The target was the DUF4333 domain-containing protein from Luteitalea.

Target sequence: MVLLSSLRLPSLVLVASLPMLAGCTQNLNVESIGPSITQGVSDQVGLKLAKVSCPSEPRPLKKDDVFECVGDVEGGGTLRIAVTQTDDTGNITWKVARTEGLLDLSKVEASIVTGLKQQAQVDAKATCGGKWKAAKKGDAFDCNATAPDGTPIPIAVTVTDDQGNVSWETK

Starting nanobody (VHH) sequence, numbered sequentially: QLQLVESGGGLVQAGGSLRLSCTASGSTYFMGWFRQGPGKEREFVASILVKYGYIYYVDSVKGRFTISRDNAKNTLYLQMNSLKSEDTAVYYCAANRKIGPGGPFHWGKGTRVTVSS

Every structure and outcome below reflects a computed view of the interface, not a laboratory measurement.

## Round 1

Relative to the starting design, K51W with I99Y weakened the predicted interaction. Binder Lys51 had only grazed target Lys171, whereas binder Ile99 had rested against target Leu116, Gln119 and Thr170, sharing a backbone hydrogen bond with the last. The variant could not be placed reliably, so the contacts did not show which aromatic ring was responsible.

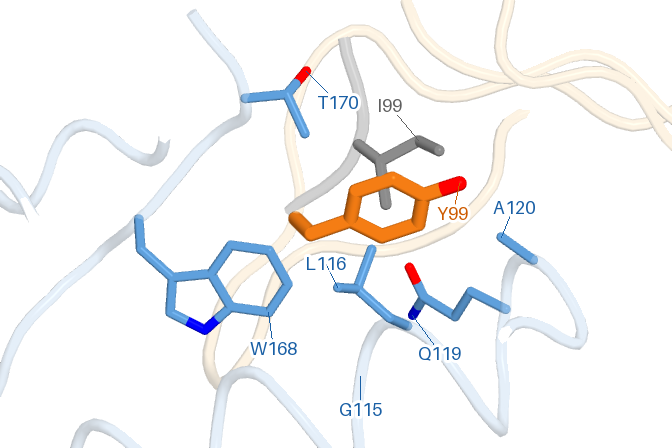
I99Y beside target Leu116, Gln119 and Thr170, with the old side chain gray, the new one orange and target residues blue. Dashes in these pictures mark polar contacts in a single prediction; the text follows the consensus of the predictions, so the two can differ.

## Round 2

The G103S variant was predicted to be a far stronger binder than the start and became the current lead. Glycine had made no steady contact, and serine merely brushed target Gln119, too little to explain the gain. Serine may have steadied the binder's loop by restricting its backbone.

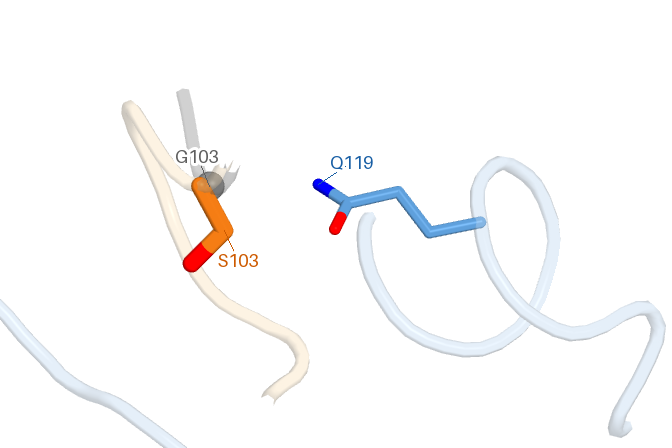
G103S beside target Gln119.

## Round 3

With K98A and S103D, modelled binding went down. Binder Ala98 still touched target Glu169 but lacked the lysine's salt bridge, while binder Asp103 brought a negative charge close to that same glutamate. Lost attraction, new repulsion or both could have contributed.

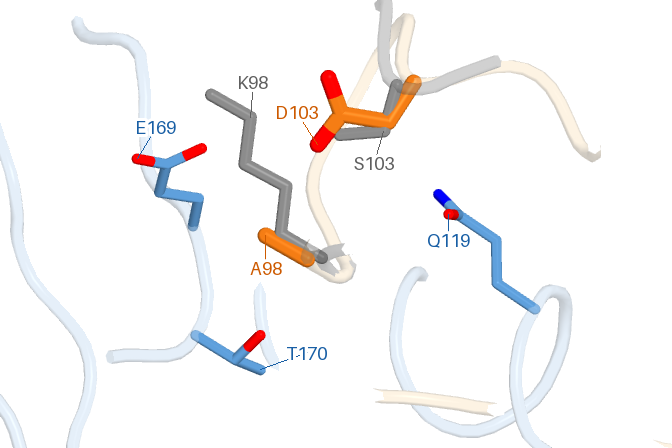
K98A and S103D beside target Gln119, Glu169 and Thr170.

## Round 4

On this prediction, L49R made binding much weaker. Binder Leu49 had leaned on target Ile153, and the arginine variant found no dependable binding mode. A charged group was probably a poor partner for this aliphatic surface, which offered little in return for shedding water.

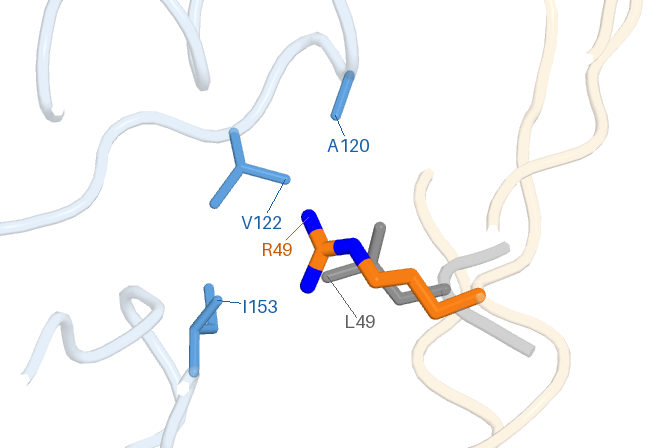
L49R beside target Ala120, Val122 and Ile153.

## Round 5

S47T, Y54M and I99S were flagged for a possible large loss of affinity. Binder Ser47 had scarcely reached target Ala120, but Tyr54 had covered target Val122, Ala147, Pro148, Asp149 and Thr151, and Ile99 another broad patch. No reliable complex emerged, plausibly because two substantial packing groups were replaced at once.

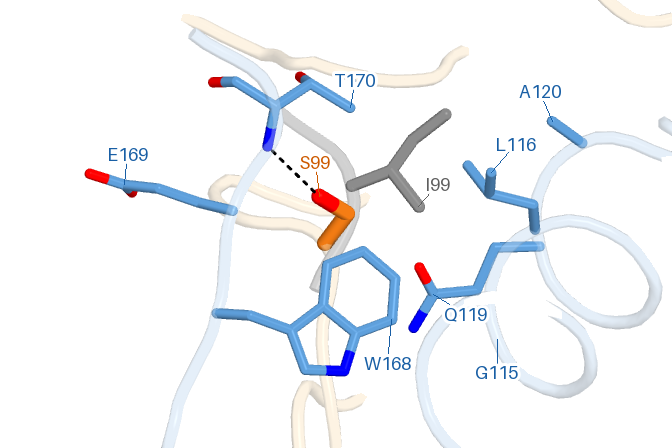
I99S beside target Leu116, Gln119, Trp168 and Thr170.

## Round 6

Relative to the current lead, Y29L, K98Y and I99Y made the computed interaction far weaker. Binder Leu29 kept little of the tyrosine's contact with target Thr170. Binder Tyr98 gave up the salt bridge and took over contacts with target Leu116, Gln119 and Thr170, while Tyr99 lay against target Glu169. The loop had apparently slipped out of register, losing its backbone pairing.

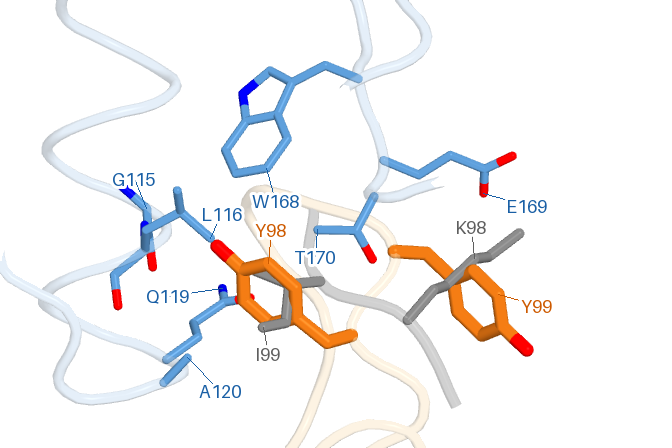
I99Y and K98Y beside target Leu116, Gln119, Glu169 and Thr170.

## Round 7

The variant with L49V, Y54F and P101L was a much weaker predicted binder than the current lead. The shorter Val49 lost target Ile153. Binder Phe54, lacking the hydroxyl, reached that isoleucine but left target Val122, Pro148 and Asp149. Binder Leu101 added a backbone hydrogen bond to target Trp168, seemingly too little to offset the disturbed packing.

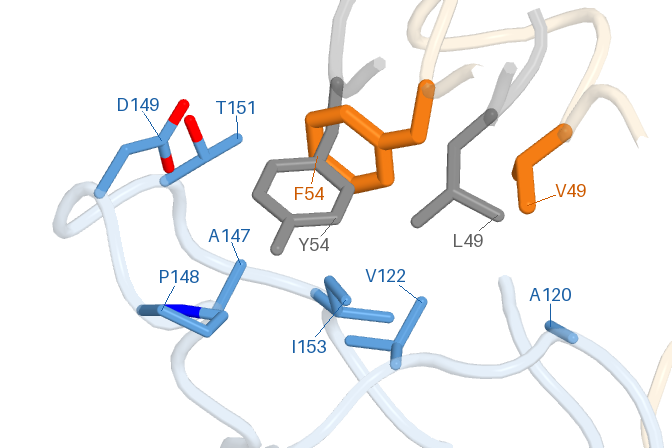
Y54F and L49V beside target Val122, Ala147, Thr151 and Ile153.

## Round 8

With I99E, P101M and F105W, expected binding fell sharply. Binder Glu99 lost the backbone pairing with target Thr170 and placed its carboxylate near target Glu169, a likely source of repulsion. Binder Met101 met target Ser167 and Trp168, and Trp105 hydrogen-bonded to the backbone of target Gln118, but elsewhere Leu49 parted from target Ile153.

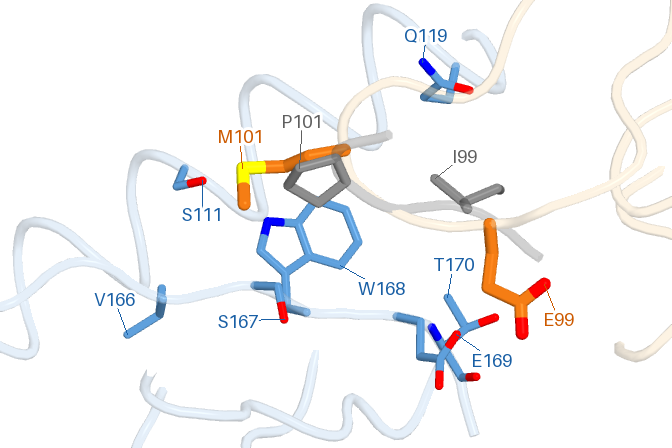
I99E and P101M beside target Ser167, Trp168, Glu169 and Thr170.

## Round 9

As modelled, Y29F with N96Y made binding stronger, and both joined G103S in the current lead. Binder Phe29 preserved the ring contact with target Thr170. Where Asn96 had hardly reached target Gln119, the longer Tyr96 lay against it and formed a hydrogen bond. This seemed the likelier source of the gain, although neither substitution was tested alone.

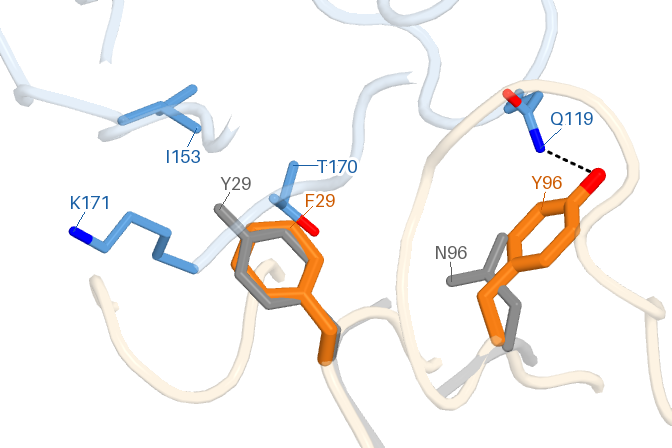
Y29F and N96Y beside target Gln119 and Thr170.

## Round 10

K98S registered as possibly neutral for affinity and was not kept. Binder Ser98 stayed against target Glu169, with a hydrogen bond replacing the salt bridge. A neutral polar partner thus appeared sufficient for this glutamate.

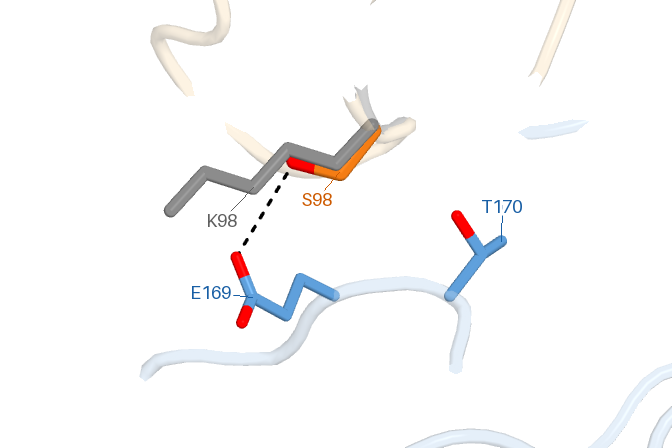
K98S beside target Glu169 and Thr170.

## Round 11

Relative to the current lead, K51W alone weakened the predicted interaction. Binder Lys51 had only skimmed target Lys171, and tryptophan made no lasting contact. So small a change at the interface left the loss unexplained.

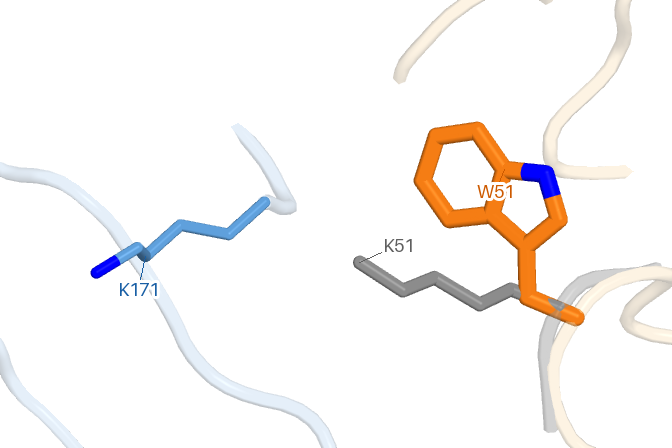
K51W beside target Lys171.

## Round 12

The variant with F29Y, Y52V and F105L was a stronger predicted binder than the current lead and replaced it. The restored Tyr29 still met target Thr170. Binder Val52 kept target Thr151 but gave up the tyrosine's contacts with target Ile153 and Pro154 and its hydrogen bond to the backbone of target Lys171. Neither residue at binder position 105 touched the target steadily. The contacts did not account for the improvement.

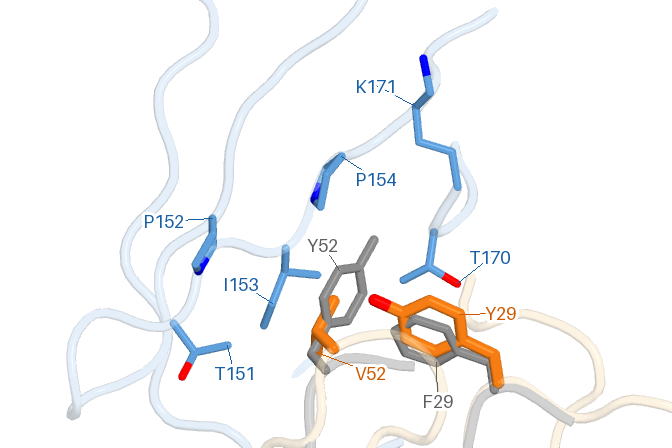
Y52V and F29Y beside target Thr151, Ile153, Pro154 and Thr170.

## Round 13

With Y54R, K98Y and G100F, computed binding dropped steeply, and no trustworthy complex was obtained. The substitutions removed the broadly packed ring of binder Tyr54 and the salt bridge to target Glu169. They also added bulk at binder Gly100, whose backbone had hydrogen-bonded to target Gln119. Any of these could have mattered.

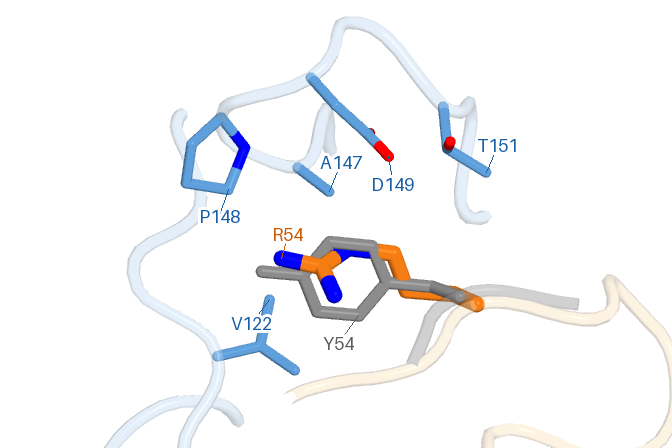
Y54R beside target Val122, Ala147, Pro148, Asp149 and Thr151.

## Round 14

On this prediction, Y29F, Y54R and I99P made binding far weaker. Binder Phe29 spread onto target Leu116 and Trp168, while Arg54 gained a salt bridge to target Asp149 but lost most of the tyrosine's packing. Binder Pro99 no longer paired with the backbone of target Thr170, consistent with proline's lack of an amide hydrogen. The new charge pair apparently could not compensate.

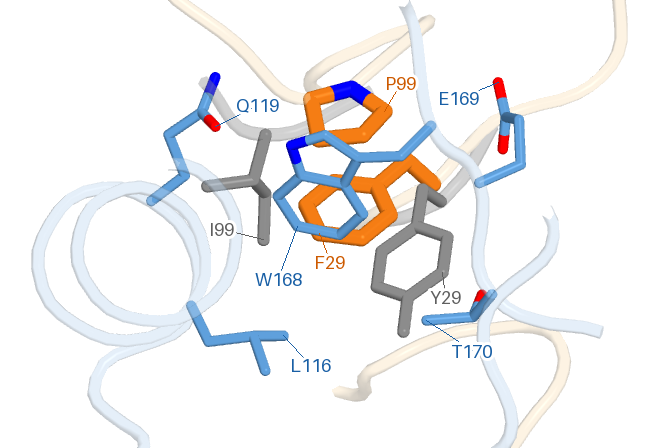
I99P and Y29F beside target Leu116, Trp168 and Thr170, with the old binder laid onto the new pose.

## Round 15

I99Q was flagged for a possible large drop in affinity. Binder Gln99 lay against target Glu169, abandoning target Leu116, Gln119, Trp168 and Thr170 along with the backbone hydrogen bonds. Binder Leu49, Val52 and Tyr54 also lost contacts. This single substitution suggested that the branched, nonpolar isoleucine helped position the whole interface.

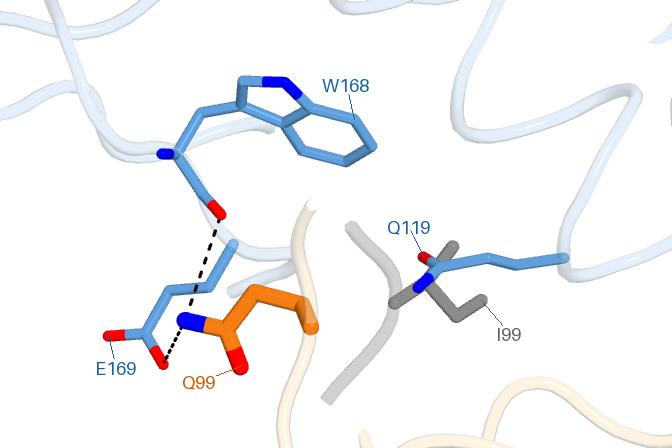
I99Q beside target Gln119, Trp168 and Glu169, with the old binder laid onto the new pose.

## Round 16

Relative to the current lead, K98T, P101G and S103N left the modelled interaction about the same and were not carried forward. Binder Thr98 and Asn103 both hydrogen-bonded to target Glu169, and Gly101 exchanged packing against target Trp168 for a backbone hydrogen bond with it. These polar contacts may have balanced the lost salt bridge and proline ring.

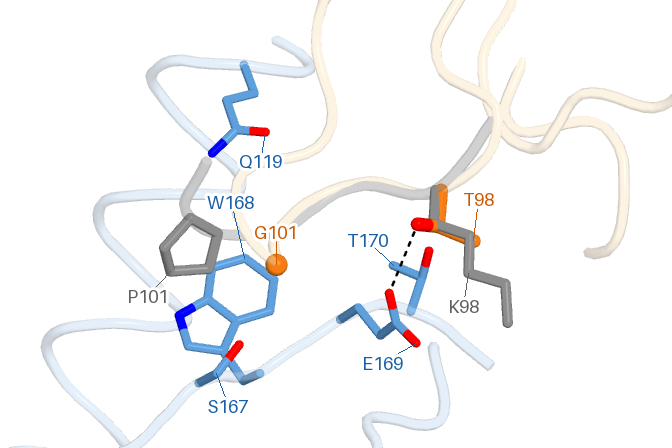
K98T and P101G beside target Trp168 and Glu169.

## Round 17

The variant with S47V, I99Y and G100Q was predicted to be a far weaker binder than the current lead. The nanobody shifted, with Val47 against target Ala120 and Tyr99 pairing with the backbone of target Trp168 instead of Thr170. Binder Gln100 touched target Ser167 and lost the hydrogen bond to target Gln119. The tyrosine may not have fitted where isoleucine had, though its effect was not isolated.

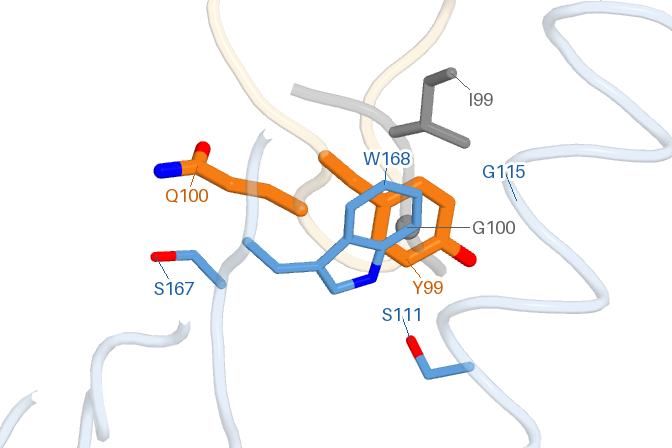
I99Y and G100Q beside target Gly115, Ser167 and Trp168, with the old binder laid onto the new pose.

## The preferred interface

The best design was that of round 12. It differed from the start by Y52V, N96Y, G103S and F105L and was predicted to bind far more strongly.

Final sequence: QLQLVESGGGLVQAGGSLRLSCTASGSTYFMGWFRQGPGKEREFVASILVKVGYIYYVDSVKGRFTISRDNAKNTLYLQMNSLKSEDTAVYYCAAYRKIGPGSPLHWGKGTRVTVSS

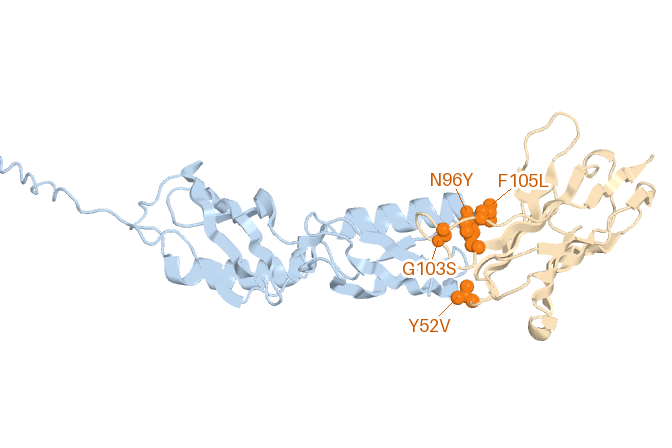
The final complex, with the target pale blue, the binder pale orange and side chains that differ from the start as orange spheres.

The predictions favored isoleucine at binder position 99, nestled against target Leu116, Gln119 and Trp168, with its backbone paired to target Thr170. They also favored an aliphatic Leu49 against target Val122 and Ile153, and Tyr54 across the target surface around Ala147. In support were an aromatic ring at binder position 29, Tyr96 and Gly100 beside target Gln119, and a positive or hydrogen-bonding side chain at binder position 98 for target Glu169. Serine was strongly preferred to glycine at binder position 103 despite minimal contact.

The predictions disfavored arginine at binder position 49, tryptophan at 51 and glutamine at 99, each tested alone. Every combination that replaced binder Ile99 or Tyr54, or put an acidic side chain near target Glu169, also fared worse, even when it added hydrogen bonds or a salt bridge.